How can a small protein complement a surface where positive and negative charges lie among exposed hydrophobic side chains and backbone groups able to form hydrogen bonds? Covering hydrophobic groups is generally favorable, but polar groups that lose their water need new partners. This is the problem posed by a site spanning helices and strands of a bacterial DUF5615 domain-containing protein.

Target sequence: MKFMIDRCAGRRLAAWLRNNGHDVLEAHALGPDPGDEALLERAAAEGRVFITLDKDYGELIFLHRVSHSGLIRLPDLTMSERIALVEKLIKDYRSQMELGCVITIQAGRVRTSSPTDYRHQANDNHK

Starting minibinder, 72 residues: MIKKEEAEKELKKIIEEFAKKSEELKDVFYYALTFVEEKDFKKLLKFVKAFYENNGYEEFYKKVKELIEKVQ

The two are predicted to dock like this:
């Protein structure tokens, strides 16, 4: 799969993902911080699931409707716990990641959003 | 005045009630639970205020704001 790893999510996670055959872009490698919206838009343009610890990305996606190709918002975990959680998510929630869902952990459980990508079709928004 | 644990319980109830009322916005309401479970009430209020500014739901905003203002 293709990922973008936020600065806060850690280089060891990025390395683990690469060692497991995933295409990973680390946000820090893009140079000076272009801002959260620009990172999400870059990830969307390249079809990358964005991995972060920062809750503020949910505001960009849900309230400001910034384009994205999926988000995984991780709780604050040790690096080994973080890697184990991401491994589980890729195994059990791959389809939701491919649909561009927002994935969070709430009360120790995985929650996924409904797919909301209007780009797939110029469909009806009857109301 | 109320304690954070009591506020957390009541905030979850409010969020779940409003999420049930709107299929279109349910995921947005449920995302707010992330702030509640981490007891990040300052960021929760910021998120809910932005939600009100973009989608309305004044009752939701007022209930959340009033509850957070009671936390010790």
């Amino acid at each position: 799969m293709k990922f973008m790893i936020d600065r806060c999510a850690g280089r060891r996670l990025a390395a683990w993902l690469r060692n497991n055959g995933h295409d990973v872009l680390e946000a820090h490698a893009l140079g000076p911080d272009p801002g959260d919206e620009a990172l999400l838009e870059r990830a969307a343009a390249e079809g990358r699931v964005f991995i972060t610890l920062d809750k503020d990305y949910g505001e960009l996606i849900f309230l400001h409707r910034v384009s994205h190709s999926g988000l995984i918002r991780l709780p604050d975990l040790t690096m080994s716990e973080r890697i184990a959680l991401v491994e589980k998510l890729i195994k059990d929630y791959r389809s939701q990641m491919e649909l561009g869902c927002v994935i969070t952990i709430q009360a120790g459980r995985v929650r996924t959003s409904s797919p909301t990508d209007y780009r797939h079709q110029a469909n009806d928004n009857h109301k | 005045m109320i304690k954070k644990e009591e506020a957390e319980k009541e905030l979850k109830k409010i969020i779940e009630e409003f999420a049930k009322k709107s299929e279109e916005l349910k995921d947005v309401f449920y995302y707010a639970l992330t702030f509640v479970e981490e007891k990040d009430f300052k960021k929760l209020l910021k998120f809910v205020k932005a939600f009100y500014e973009n989608n309305g739901y004044e009752e939701f905003y007022k209930k959340v704001k009033e509850l957070i203002e009671k936390v010790q």

All structures and binding effects here are computed, not measured. Each mutant is made by changing the binder in the best design so far.

## Mutant 1

Problem: What follows from K to Y at position 26 and Y to K at position 30, both in helix 2?

Solution: Predicted affinity decreases sharply. Binder K26 has no steady contact, whereas Y30 lies against target R111 and hydrogen-bonds through its backbone to target Q106. Lysine might repel that arginine, but the mutant cannot be placed reliably and neither mutation is tested alone.

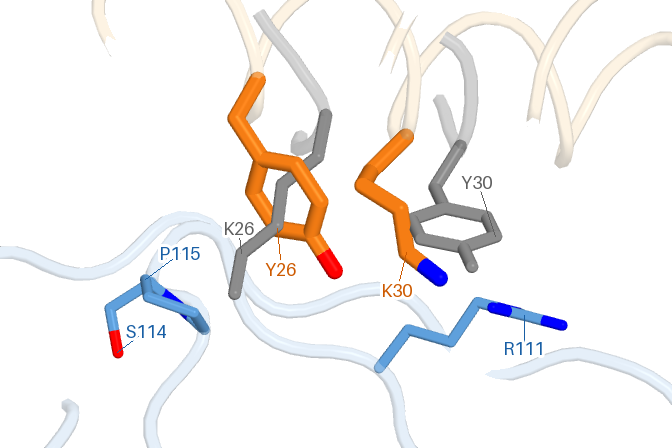
K to Y at position 26 and Y to K at position 30 (old gray, new orange), with target R111, S114 and P115 (blue). Here and below, any dashes link polar atoms that lie close in one sampled model; the text counts only contacts that most of the models share.

## Mutant 2

Problem: How does Y to M at position 31, in helix 2, fare?

Solution: The mutant ranks far lower. The tyrosine hydrogen-bonds to the backbone of target K55 and G58 and nestles against G58, F62 and T104. Methionine has neither ring nor hydroxyl, which may explain why no convincing complex emerges.

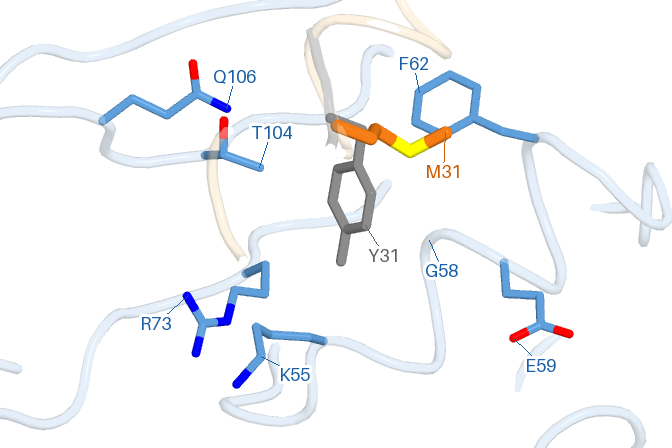
Y to M at position 31, with target K55, G58, F62 and T104.

## Mutant 3

Problem: What does D to S at position 40, in a loop, do?

Solution: It causes a large predicted loss. The aspartate forms a salt bridge with target K55, which neutral serine cannot replace. The mutant's binding mode is uncertain, but the result suggests that this charge pair matters.

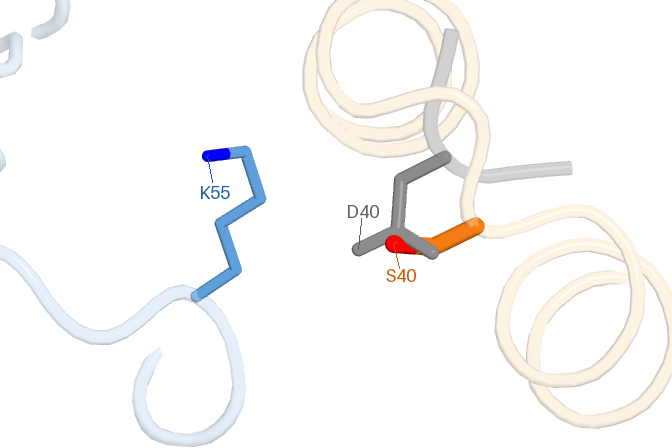
D to S at position 40, with target K55.

## Mutant 4

Problem: What happens with V to T at position 28 and F to Y at position 35, in helix 2?

Solution: Predicted affinity increases, and both mutations are kept. Threonine retains valine's contact with target F62 and adds L63. Tyrosine rests against target K55, as phenylalanine does, and also hydrogen-bonds to its backbone, presumably through the added hydroxyl. Either mutation could be responsible.

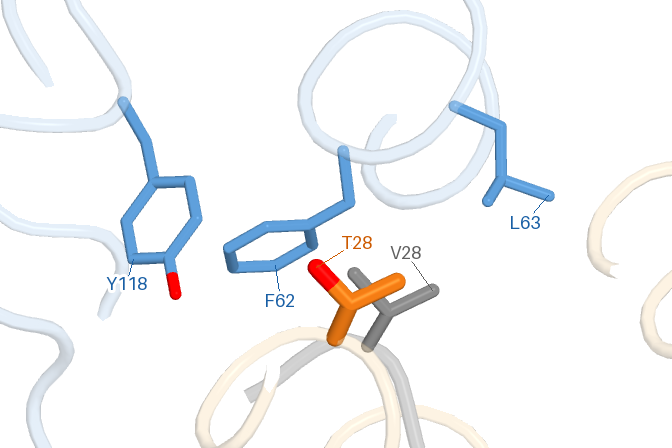
V to T at position 28, with target F62, L63 and Y118.

## Mutant 5

Problem: How does Y to L at position 31 compare with the best design so far?

Solution: It gives a much poorer predicted binder, with no dependable placement. Leucine is hydrophobic, but like methionine it lacks the flat ring and the hydrogen bonding to the target backbone that tyrosine offers. Hydrophobicity alone seems insufficient here.

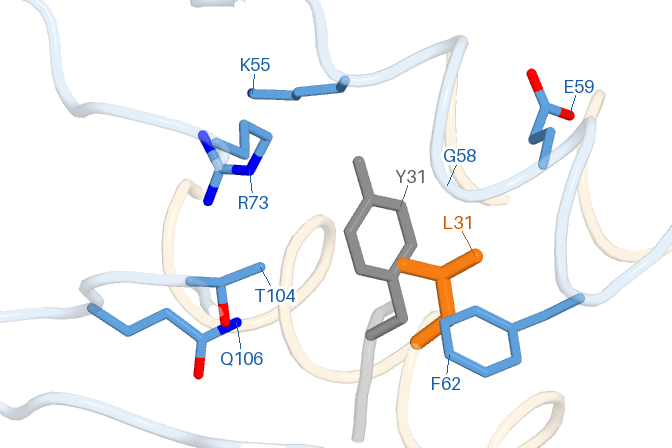
Y to L at position 31, with target K55, G58, F62 and T104.

## Mutant 6

Problem: What comes of Y to W at position 31 with E to W at position 37, farther along helix 2?

Solution: The predicted loss is large. Binder W31 touches more target residues, including R73 and V102, and keeps the backbone hydrogen bond to K55 but not G58. Binder W37 lies against target Q106 and A107 without glutamate's bond to the A107 backbone. Binder L33 and T34 lose contact with target Q106 and R73, respectively, so the added bulk may disturb the fit.

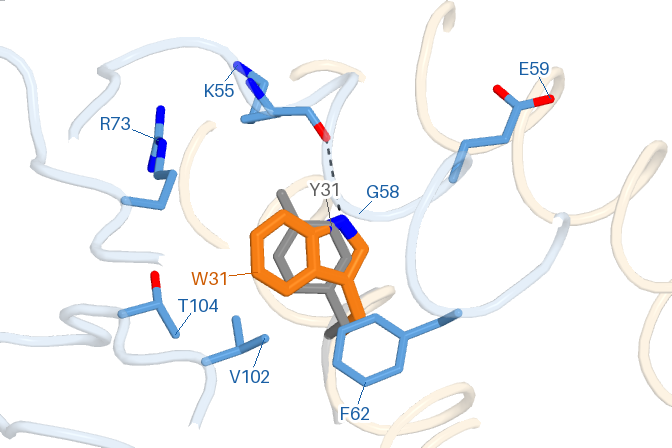
Y to W at position 31, with target K55, G58, R73 and V102.

## Mutant 7

Problem: What is the effect of E to P at position 23, in helix 2?

Solution: The ranking is essentially unchanged, and the mutation is not kept. Neither residue steadily touches the target. Proline can disrupt helices, yet no penalty shows here. Elsewhere, binder K46 gains a salt bridge with target E59, without evident benefit.

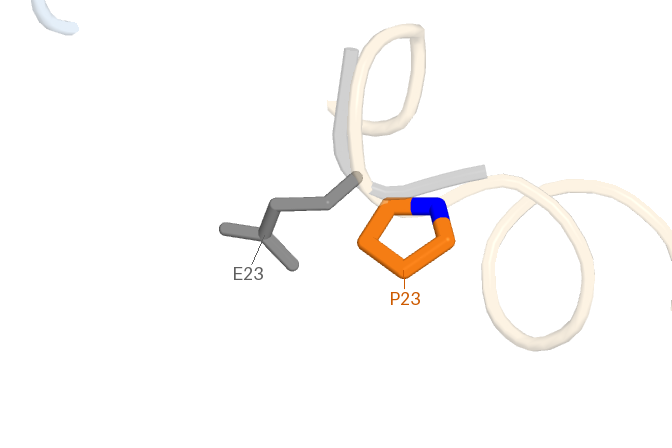
E to P at position 23, with no target residue near enough to show.

## Mutant 8

Problem: How do E to L at position 37 and E to Q at position 38, in helix 2, fare?

Solution: Predicted affinity decreases greatly. Binder E37 hydrogen-bonds to the backbone of target A107, while E38 forms salt bridges with target K55 and R73. Removing both charges plausibly weakens attraction to this basic patch, although the mutant has no trustworthy pose to confirm it.

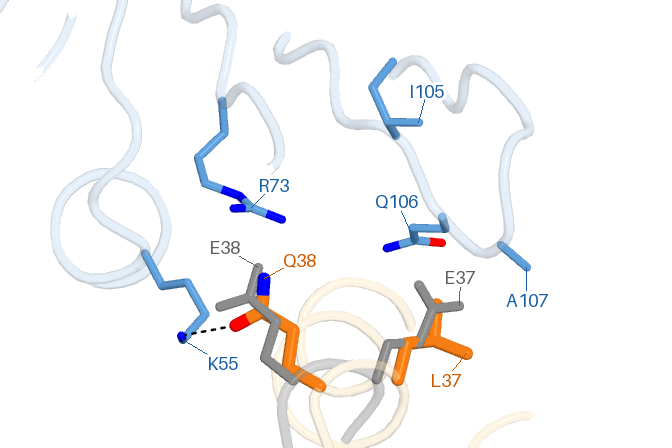
E to L at position 37 and E to Q at position 38, with target K55, R73 and A107.

## Mutant 9

Problem: What does D to E at position 27, in helix 2, change?

Solution: Predicted affinity holds about steady, and aspartate stays. The longer glutamate gives up contact with target F62 and hydrogen bonds to S114 for a salt bridge with R111 and a hydrogen bond to S113. It also approaches the target's negative D117. These effects may cancel.

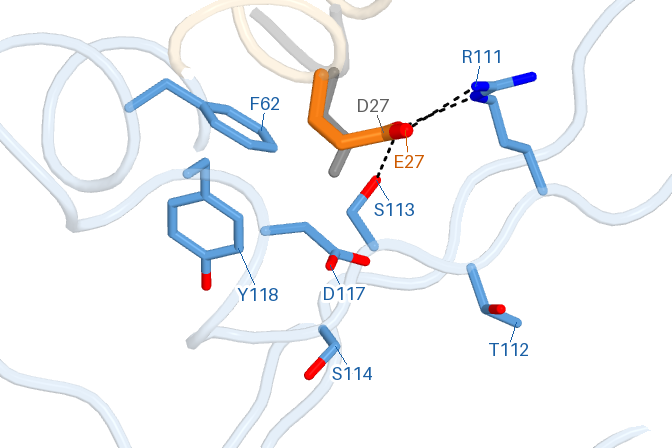
D to E at position 27, with target F62, R111, S113, S114 and D117.

## Mutant 10

Problem: What follows from L to E at position 33 and T to V at position 34, in helix 2?

Solution: The mutant ranks higher and becomes the best design so far. Glutamate hydrogen-bonds to target Q106, which leucine only rests against. Valine loses threonine's hydrogen bond to Q106 but extends its packing from target K55 and R73 to T104 and Q106. The pair may divide the polar and nonpolar work better, though their separate contributions are unknown.

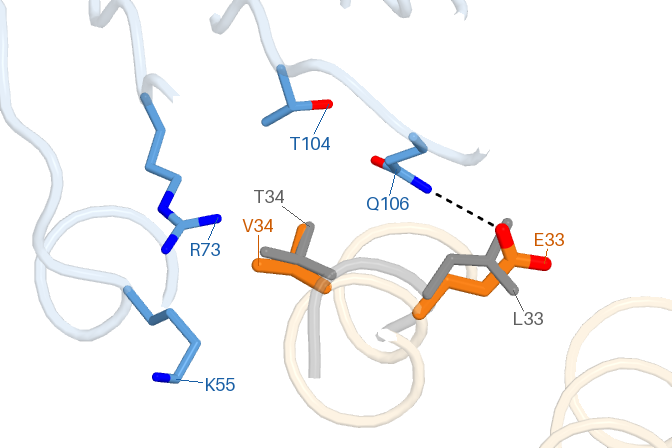
L to E at position 33 and T to V at position 34, with target K55, R73, T104 and Q106.

## Mutant 11

Problem: Where does the design rank with Y to E at position 31 and E to D at position 38?

Solution: It ranks far lower. Binder E31 gains a salt bridge with target R73 but loses the K55 backbone bond and T104 contact. The shorter binder D38 still pairs with target K55, exchanging R73 for a hydrogen bond to Q106. Binder Y30, E33 and V34 all lose their hold on Q106, suggesting wider disruption.

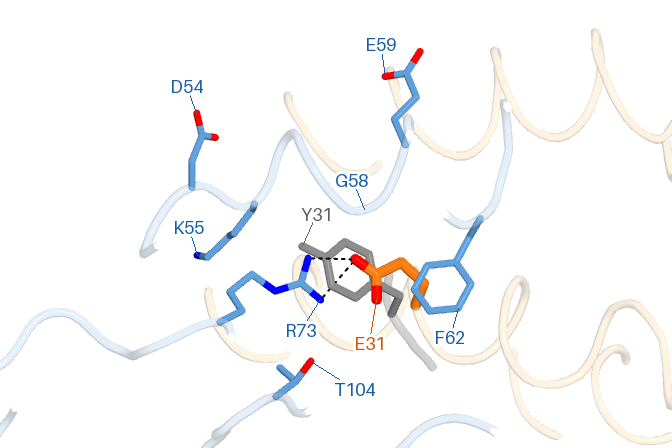
Y to E at position 31, with target K55, G58, F62 and R73.

## Mutant 12

Problem: What happens when Y to M at position 31 accompanies E to D at position 37?

Solution: A large predicted loss results, leaving the complex poorly defined. Tyrosine's fit against target G58, F62 and T104 is removed, and aspartate may not reach the A107 backbone. Given mutant 2, methionine alone could account for this.

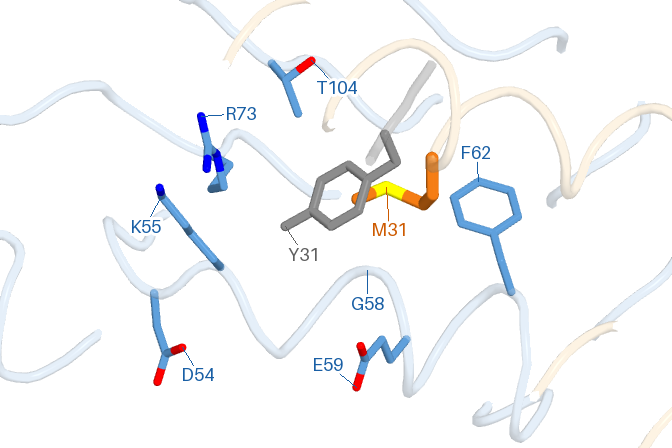
Y to M at position 31, with target G58, F62 and T104.

## Mutant 13

Problem: How does E to R at both positions 33 and 37 affect the design?

Solution: It becomes a far poorer predicted binder, with no reliable pose. The glutamates hydrogen-bond to target Q106 and the A107 backbone, respectively. Two arginines might be repelled by the target's R73 and R111, but that is an inference.

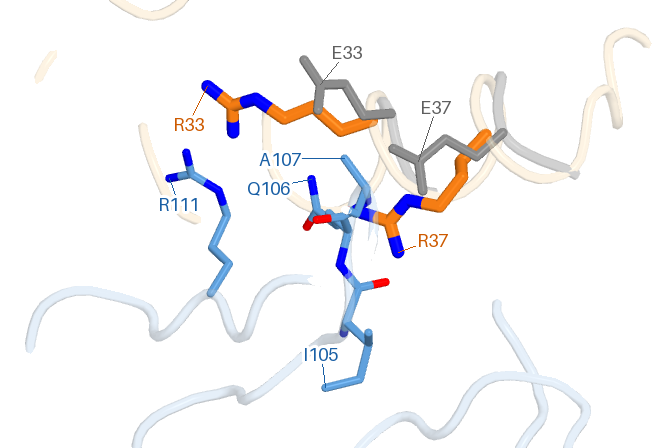
E to R at positions 33 and 37, with target Q106, A107 and R111.

## Mutant 14

Problem: What does N to I at position 54, in helix 3, do?

Solution: It brings a predicted gain and is carried forward. Asparagine only grazes target L63 and H64, whereas isoleucine settles against L63, probably covering this hydrophobic side chain better. Elsewhere, binder E24 meets target Q121, and binder D27 trades its bond to the target's S114 backbone for one to S113.

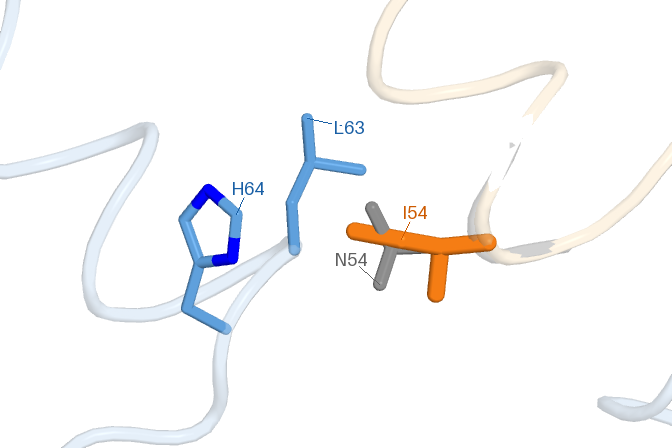
N to I at position 54, with target L63 and H64.

## Mutant 15

Problem: What comes of E to R at position 33 with N to V at position 55, in helix 3?

Solution: Predicted affinity decreases. Arginine loses glutamate's hydrogen bond to target Q106, only brushing Q106 and A107. Valine, like asparagine, hardly reaches target L63. The lost bond may contribute, but other contacts also shift and neither mutation is isolated.

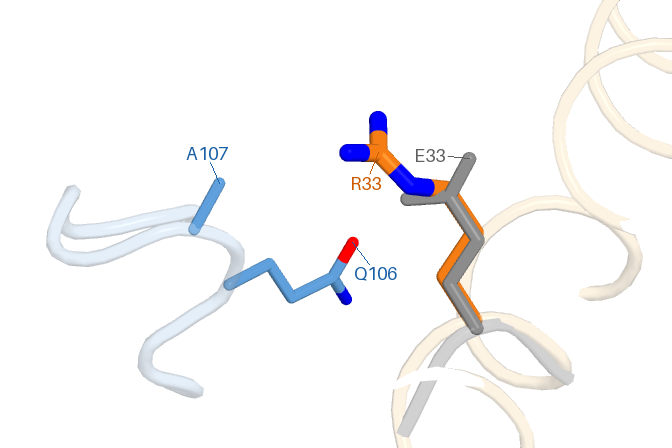
E to R at position 33, with target Q106 and A107.

## Mutant 16

Problem: How does E to R at position 33 fare alongside E to I at position 37?

Solution: The mutant ranks about level and is not kept. Here arginine preserves the hydrogen bond to target Q106, despite lying near the positive R111. Isoleucine retains contact with Q106 but loses the bond to the target's A107 backbone. Neither glutamate therefore appears indispensable.

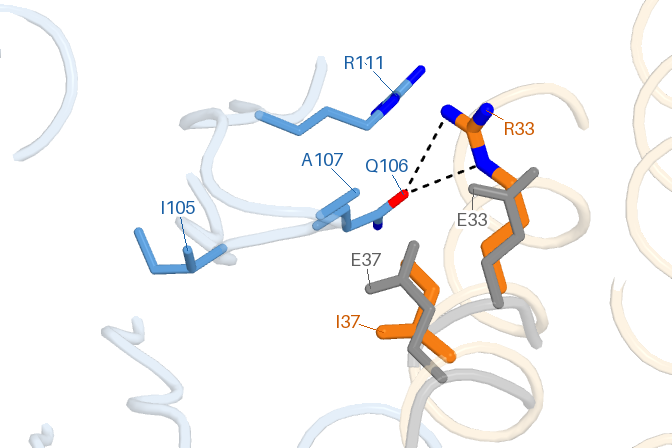
E to R at position 33 and E to I at position 37, with target Q106, A107 and R111.

## Mutant 17

Problem: What is the effect of I to Q at position 54?

Solution: Predicted affinity decreases steeply. Glutamine still lies against target L63, while binder E24 loses target Q121 and binder D27 its bond to target S113. The contacts hardly explain so large a drop, but an amide, whether glutamine's or asparagine's, probably suits leucine less well than a hydrocarbon does.

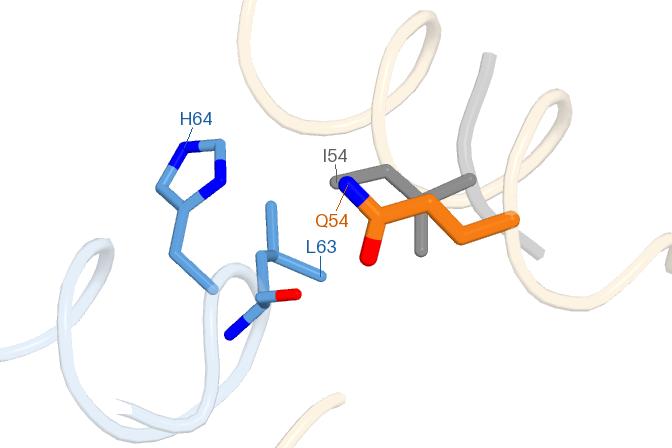
I to Q at position 54, with target L63 and H64.

## Mutant 18

Problem: What follows from Y to Q at position 31 with F to M at position 47, in helix 3?

Solution: There is a large predicted loss. Glutamine keeps the hydrogen bond to the target's K55 backbone and touches G58 and E59, but loses F62 and T104. Methionine retains phenylalanine's contact with target E59 but not L63. New polar contacts elsewhere apparently cannot make up for removing the two rings.

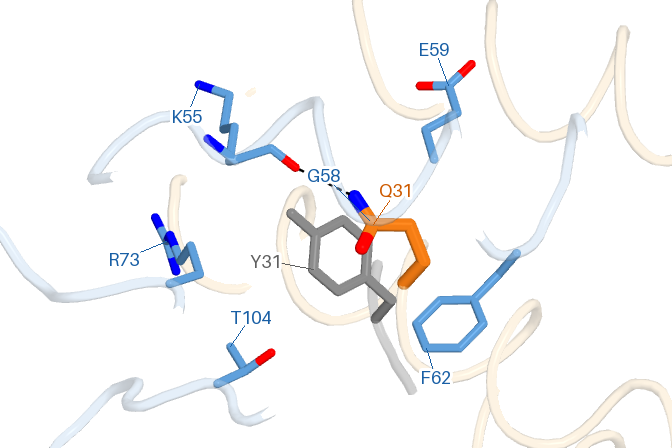
Y to Q at position 31, with target K55, G58, E59 and F62.

## What the target wants

The best design overall is mutant 14, which ranks far higher than the start. It carries V to T at position 28, L to E at position 33, T to V at position 34, F to Y at position 35 and N to I at position 54.

Final sequence: MIKKEEAEKELKKIIEEFAKKSEELKDTFYYAEVYVEEKDFKKLLKFVKAFYEINGYEEFYKKVKELIEKVQ

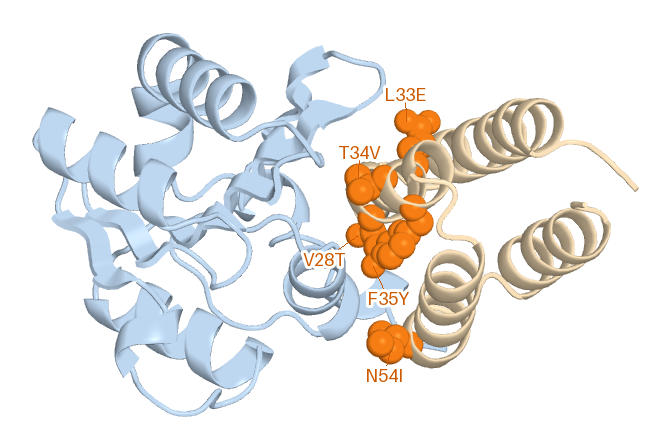
The final complex, with the target pale blue, the binder pale orange and side chains changed from the start as orange spheres.

The predictions favor tyrosine at binder position 31, combining a ring against target G58, F62 and T104 with a hydrogen bond to the K55 backbone. They also favor acids facing the target's basic patch: binder D40 for K55, and probably E38 for K55 and R73. Target L63 is best matched by hydrophobic side chains, most clearly binder I54, alongside F47 and F51.

Binder T28 with Y35, and E33 with V34, are favored as pairs that combine close packing with hydrogen bonds to the target's K55 backbone and Q106. Binder positions 23 and 27 allow some variation, as do 33 and 37 in one combination. The predictions argue against replacing the binder's Y31, removing its charge at position 40, putting an amide at position 54, or making positions 33 and 37 both positive.